# Fitting a nanobody to an archaeal DUF424 protein

The chemical problem at this site was a mixed surface, with aliphatic and aromatic side chains on strands and loops lying among polar groups. Covering nonpolar atoms can favor binding, but burying a polar group without a partner carries a cost.

The target was a DUF424 family protein from a Candidatus Woesearchaeota archaeon, possibly a single domain of it: MILTKVHVVNGRKLVAICDEELIGKKFEENDLQLDLTGSFYKGEQVNEEELKKLLENAYVVNFAGKESVEFGIKNSFIKKENVLTVSGVPHAQAFVME

The starting binder was a nanobody: QVQLQESGGGLVQPGGSLRLSCAASGSTSGIDYMGWYRQPPGKQREWVATIFGPGIILYADSVKGRFAISRDNAKNTVYLQMNDLKPEDTAVYYCNAYKDGKDSWGQGTQVTVSS

Predicted structure:
Amino acid sequence: MILTKVHVVNGRKLVAICDEELIGKKFEENDLQLDLTGSFYKGEQVNEEELKKLLENAYVVNFAGKESVEFGIKNSFIKKENVLTVSGVPHAQAFVME
Amino acid sequence: QVQLQESGGGLVQPGGSLRLSCAASGSTSGIDYMGWYRQPPGKQREWVATIFGPGIILYADSVKGRFAISRDNAKNTVYLQMNDLKPEDTAVYYCNAYKDGKDSWGQGTQVTVSS
């Protein structure tokens, strides 16, 4: 299950996408941290068409978890070589608009 | 519930550098993002930079390439490294934190860029 959350800071849209089972967890590895305990990733399911629209006009897209990152790669929002792993959890982000 | 204390402001010459700090205390678990705003003399408060929980960083266009925001999770502290400072960067700089749908603000630290 993939959750989607939209953030707007100073008119710039950031879309956070994550696997639902990761909500409320925190992962640390060396100096890296992936923290899902706040509300940043705590969104709702949206249909695929709506999700693609949200991502197309986002300033930043951010994906956490295996299912979410796979979706981002398959739909060409992120590249496989830009994925980082924190304690086995994949994470990636991309600036869509500069 | 979140208390923020800025420090590191001061008087600096054009082209100089300063590093601002913002220490968060109180109920700091679950902060979604922290950032910096500034209020130039006689102007409205304007956004400068934000760092989100997963490490995403956004900058206002006017400071991109000159300012760098960073975070020390162990200290609950956010920093703003300001390089190549210009007179128009003169302002009171405010730290903010967003948690549980609410913004928290510090009292501000003065930065003055003058020859």

Residues are numbered sequentially along each chain, not by an antibody scheme. All structures and outcomes here were computed, and none was measured. Each variant was compared with the parent sequence, meaning the best design up to that point.

## Lysine in place of Phe52

The binder's Phe52, in CDR2, rested against target Val9, Leu14 and Phe40. Lysine there was predicted to be severely damaging. No reliable binding pose emerged, probably because a charged, flexible chain was a poor substitute for a ring among three nonpolar neighbors.

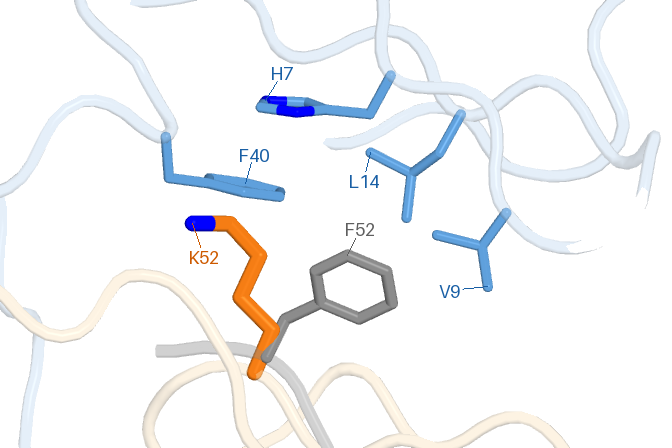
Lysine (orange) in place of Phe52 (gray), laid onto the parent's pose, with target His7, Val9, Leu14 and Phe40 in blue. Throughout, dashed lines are the polar contacts of just the one model drawn; a bond that most other predictions lack is treated as absent in the text.

## Methionine in place of Leu58

Leu58, in the binder's CDR2, touched target Tyr59. Methionine was predicted to be tolerated, with essentially no gain or loss. It reached target Val9 and Arg12 as well, but the wider contact brought no evident benefit, and the parent sequence was kept.

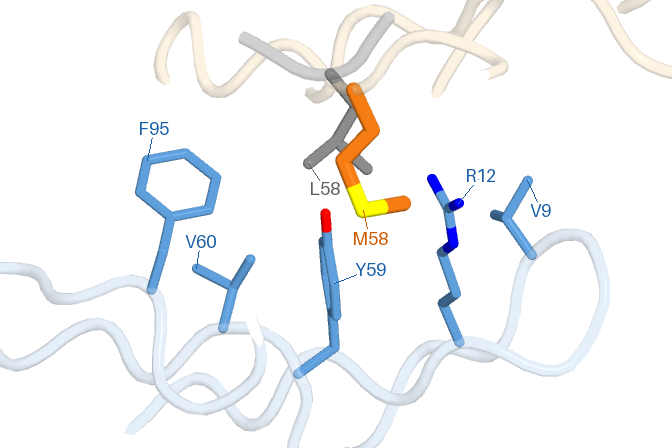
Methionine in place of Leu58, with target Val9, Arg12, Tyr59, Val60 and Phe95.

## Valine in place of Thr28

The binder's Thr28, in CDR1, had no consistent contact with the target. With valine, the design was about level by the score and was not adopted. Valine also stayed clear of the target, which likely explained the indifference.

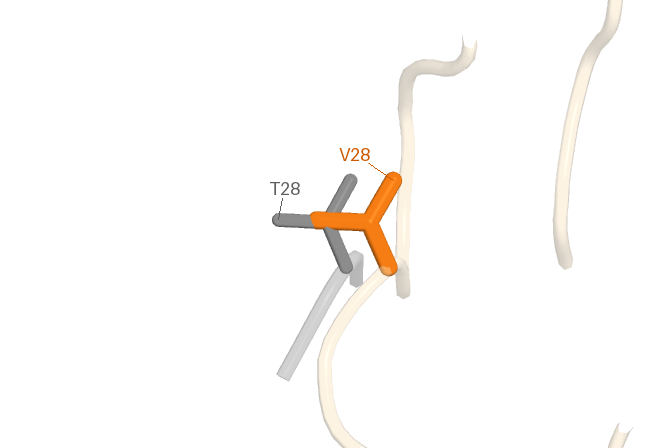
Valine in place of Thr28, with no target residue near enough to draw.

## Threonine in place of Pro54

Pro54, in the binder's CDR2, lay against target Phe40 and Tyr41. Threonine was expected to reduce affinity. The pose became uncertain, perhaps because proline both restrained the loop and offered a nonpolar face to the aromatic rings.

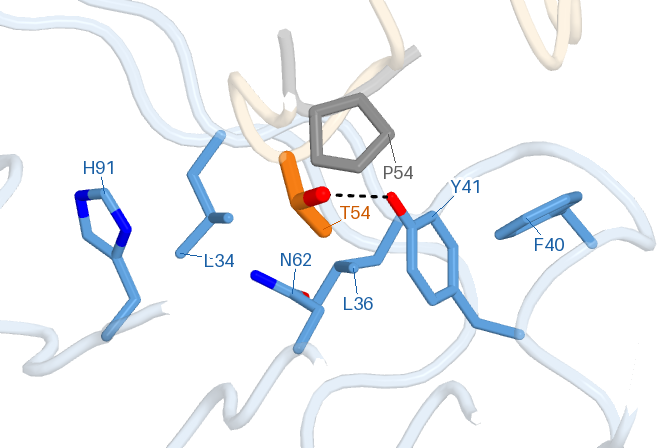
Threonine in place of Pro54, with target residues including Phe40, Tyr41 and Asn62.

## Serine in place of Asp32, tryptophan in place of Ile57

The binder's Asp32, in CDR1, touched and hydrogen-bonded to target Ser39, while Ile57, in CDR2, only grazed target Phe95. The pair was far inferior by the score and gave no dependable pose. A lost carboxylate bond or the added bulk could have been responsible.

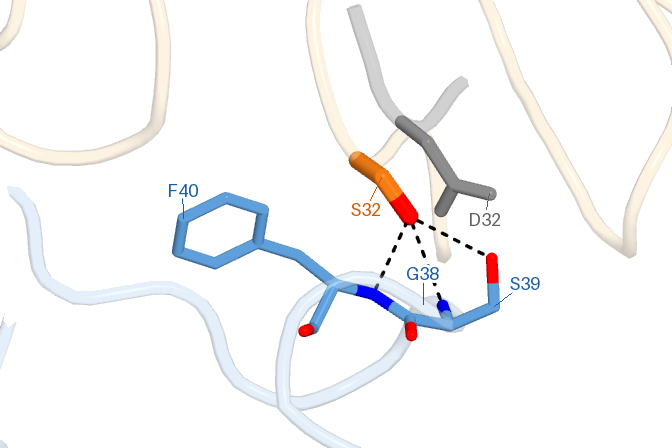
Serine in place of Asp32, with target Gly38, Ser39 and Phe40.

## Histidine in place of Asp32, tryptophan in place of Ile56

This variant replaced the binder's partner for target Ser39 along with Ile56, a CDR2 residue nestled against target Leu14, Phe40, Asn62 and Gln93. Together the changes were predicted to be highly damaging. The model could not place the binder with confidence. Crowding by the rings was plausible, though neither change could be singled out.

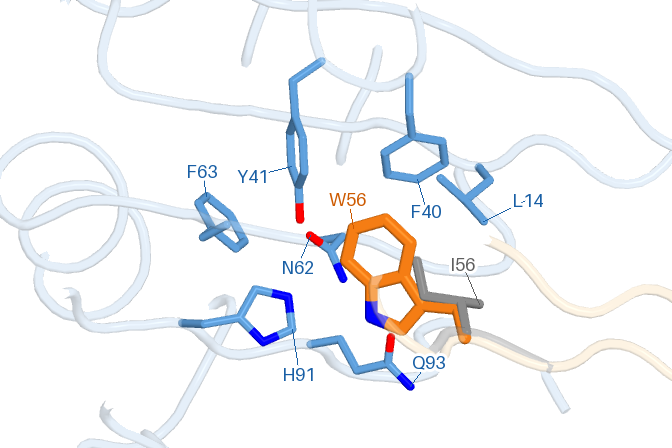
Tryptophan in place of Ile56, laid onto the parent's pose, with target residues including Leu14, Phe40, Asn62 and Gln93.

## Tyrosine in place of Ile56

Here the binder's Ile56 was changed alone, at its seat against target Leu14, Phe40, Asn62 and Gln93. Tyrosine was inferior by the score. No convincing pose was found, suggesting that a long, flat ring fitted poorly where a compact branched side chain had been.

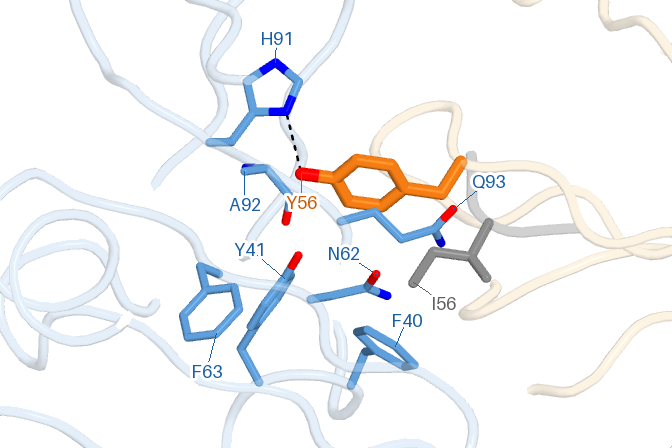
Tyrosine in place of Ile56, with target residues including Phe40, Asn62 and Gln93.

## Serine in place of Leu58

This change shortened the binder side chain that leaned on target Tyr59. A steep reduction in affinity was expected, and the binding mode was left unresolved. Since leucine and methionine had both served, serine was probably too small and polar to cover the tyrosine.

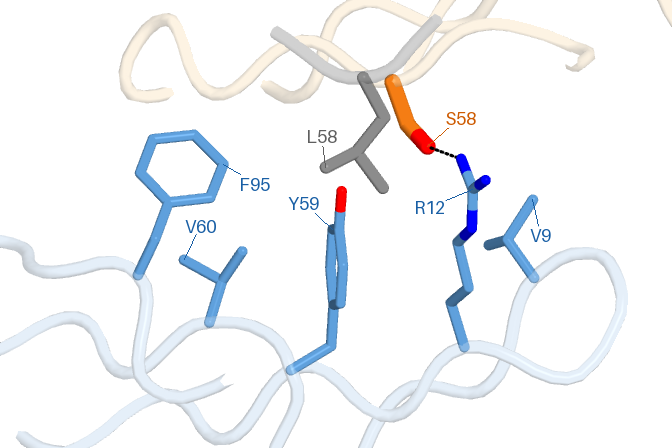
Serine in place of Leu58, with target Val9, Arg12, Tyr59, Val60 and Phe95.

## Leucine in place of Gly53, methionine in place of Leu58

In the binder's CDR2, Gly53 made no lasting target contact, and Leu58 touched target Tyr59. The combination was predicted to be strongly advantageous and became the parent sequence.

Leu53 met target Phe40, and Met58 lay along target Arg12, Tyr59 and Val60. The binder's Asp32 also gained contact with Phe40, while its Ile56 lost it. Because methionine alone had been neutral, the gain likely came from leucine covering the aromatic ring, alone or in concert with Met58.

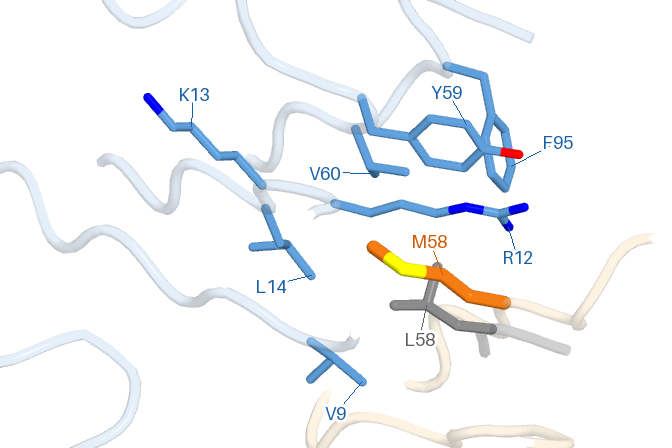
Methionine in place of Leu58, with target residues including Arg12, Tyr59 and Val60.

## Proline in place of Ile56

The binder's Ile56 now touched target Leu14, Val60, Asn62 and Gln93. Proline was expected to reduce affinity sharply.

It contacted Leu14, Phe40 and Val60 but neither polar residue. Binder Phe52 picked up target His7, but Asp32 left that histidine, Leu53 left Phe40, and binder Tyr59 lost its backbone hydrogen bond to target Arg12. Such scattered losses suggested that proline's constrained backbone had shifted the loop.

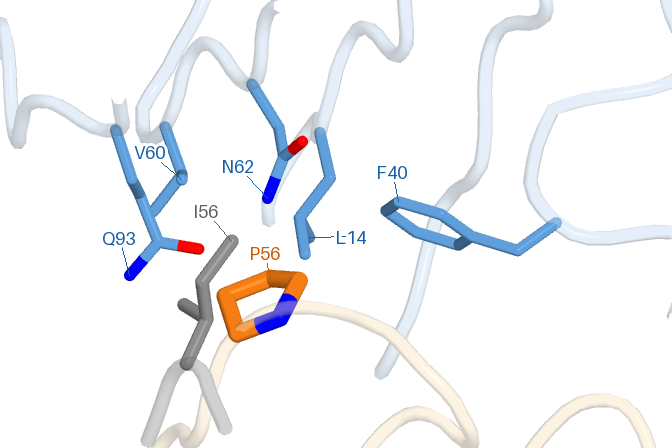
Proline in place of Ile56, with target Leu14, Phe40, Val60, Asn62 and Gln93.

## Threonine in place of Ile56

The binder's isoleucine faced two kinds of target surface, nonpolar Leu14 and Val60 and the amides of Asn62 and Gln93. Threonine was expected to enhance affinity and was carried into the parent sequence.

It kept the Leu14 and Val60 contacts and hydrogen-bonded to both Asn62 and Gln93. Branched at the beta carbon like isoleucine, it apparently suited this boundary by offering a methyl to one side and a hydroxyl to the other.

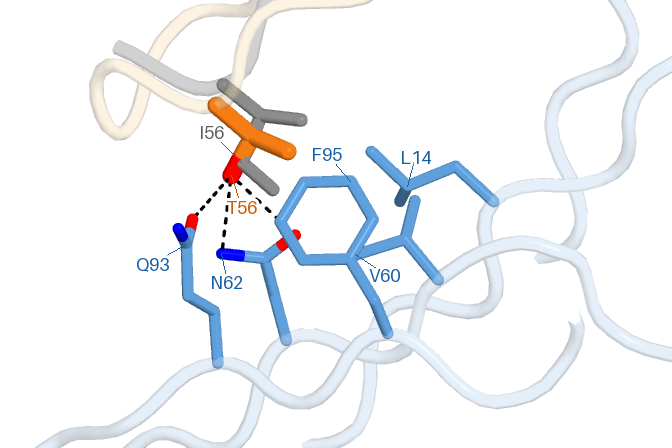
Threonine in place of Ile56, with target Leu14, Val60, Asn62, Gln93 and Phe95.

## Glycine in place of Thr56

The binder's Thr56 touched target Leu14 and Val60 and bonded to Asn62 and Gln93. By the score, glycine was greatly inferior. It yielded no trustworthy pose, presumably because it removed both kinds of side-chain contact and loosened the loop.

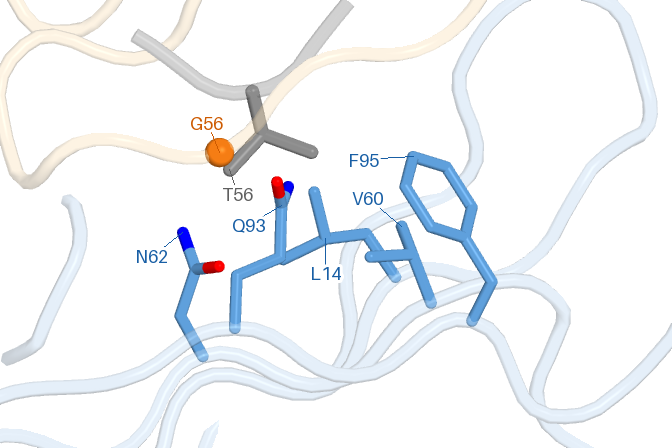
Glycine in place of Thr56, with target Leu14, Val60, Asn62, Gln93 and Phe95.

## Tryptophan in place of Asp32

In this parent sequence, Asp32 touched target His7 and Phe40 and hydrogen-bonded to Ser39 and the Phe40 backbone. Tryptophan was predicted to be very damaging, and the complex was poorly defined. A bulky indole probably could not reproduce the small carboxylate's bonds to this loop.

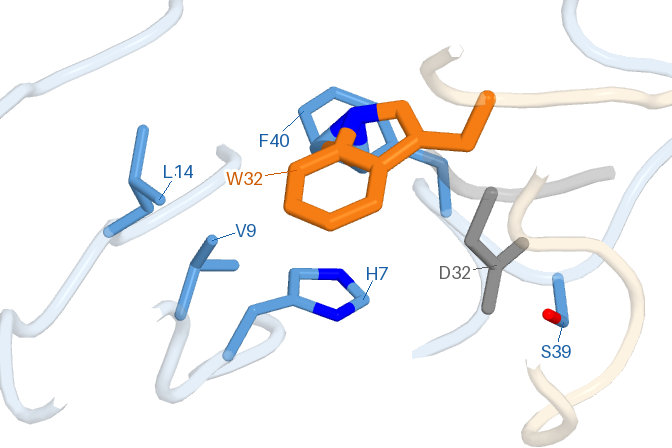
Tryptophan in place of Asp32, with target His7, Val9, Leu14, Ser39 and Phe40.

## Leucine in place of Asp32

Leucine offered roughly the shape of the binder's aspartate, which bonded to target Ser39 and the Phe40 backbone, without its polarity. Affinity was expected to fall substantially. Again no pose was reliable, pointing to lost hydrogen bonding rather than size alone.

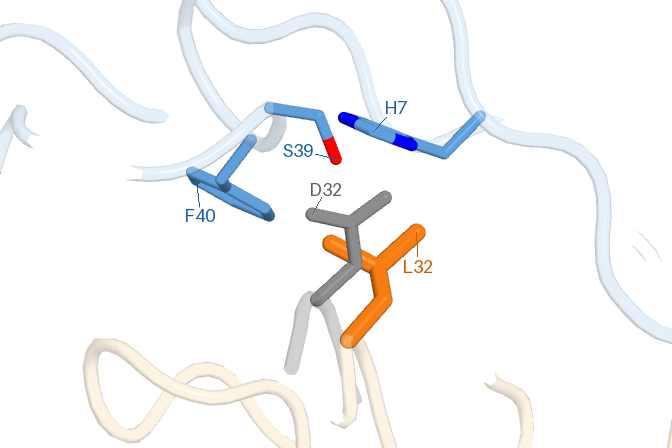
Leucine in place of Asp32, with target His7, Ser39 and Phe40.

## Arginine in place of Tyr33, leucine in place of Met58

The binder's Tyr33, in CDR1, touched target Val9, and Met58 spanned target Arg12 and Tyr59. This variant was markedly inferior by the score.

Arg33 still reached Val9, but Leu58 touched only Tyr59. Binder Asp32 lost its contacts with His7 and Phe40, including the backbone hydrogen bond. Arginine may have disturbed its neighbor, or methionine may have mattered more with Leu53 present; the two changes were not separated.

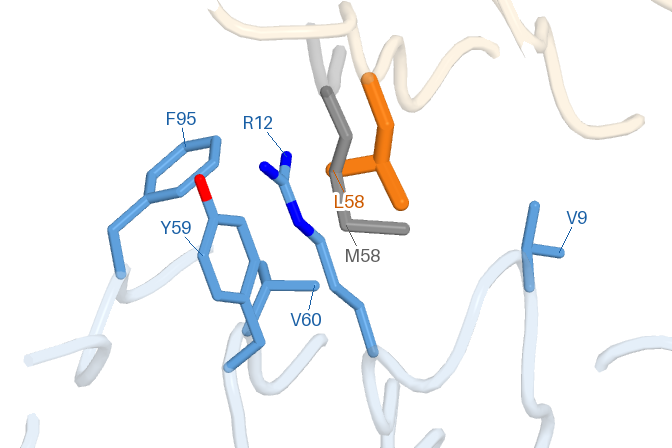
Leucine in place of Met58, with target Val9, Arg12, Tyr59, Val60 and Phe95.

## Leucine in place of Phe52, asparagine in place of Thr56

The binder's Phe52 covered target Val9, Leu14 and Phe40, while Thr56 bridged Leu14, Val60, Asn62 and Gln93. Replacing both was predicted to be heavily damaging, leaving no credible pose. Leucine offered less surface and asparagine lacked threonine's methyl, so either could have contributed.

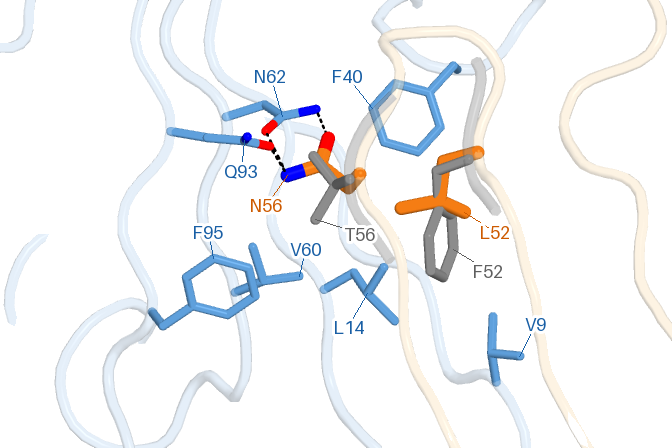
Leucine in place of Phe52 and asparagine in place of Thr56, with target residues including Val9, Leu14, Phe40, Asn62 and Gln93.

## What the predictions favored at this site

The best design carried Leu53, Thr56 and Met58. It was far superior to the start by the score, with a confidently modelled interface.

Its sequence was: QVQLQESGGGLVQPGGSLRLSCAASGSTSGIDYMGWYRQPPGKQREWVATIFLPGTIMYADSVKGRFAISRDNAKNTVYLQMNDLKPEDTAVYYCNAYKDGKDSWGQGTQVTVSS

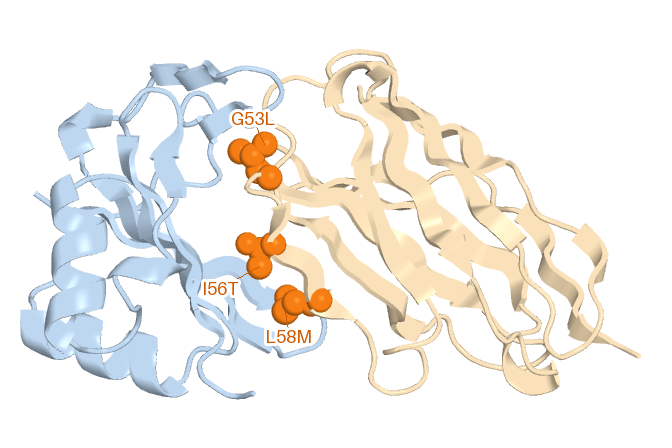
The whole final complex, with the target pale blue, the binder pale orange and side chains differing from the start as orange spheres.

The predictions favored nonpolar cover for target Val9, Leu14 and Phe40, supplied by binder Phe52, Leu53 and Pro54, with Tyr33 and Thr50 also on Val9. Position 58 needed a sizeable nonpolar side chain against target Tyr59. Binder Trp47 touched target Val9, Asn10 and Arg12, and that arginine also formed a salt bridge with Asp61 and a hydrogen bond with the binder's Tyr59 backbone, although these three binder positions were never varied.

At the polar edges, the predictions favored small, well-matched partners: aspartate at 32 for target Ser39 and the Phe40 backbone, and threonine at 56 for Asn62 and Gln93. They argued against lysine at 52, threonine at 54, serine at 58, hydrophobic replacements at 32, and an aromatic ring, proline or glycine at 56.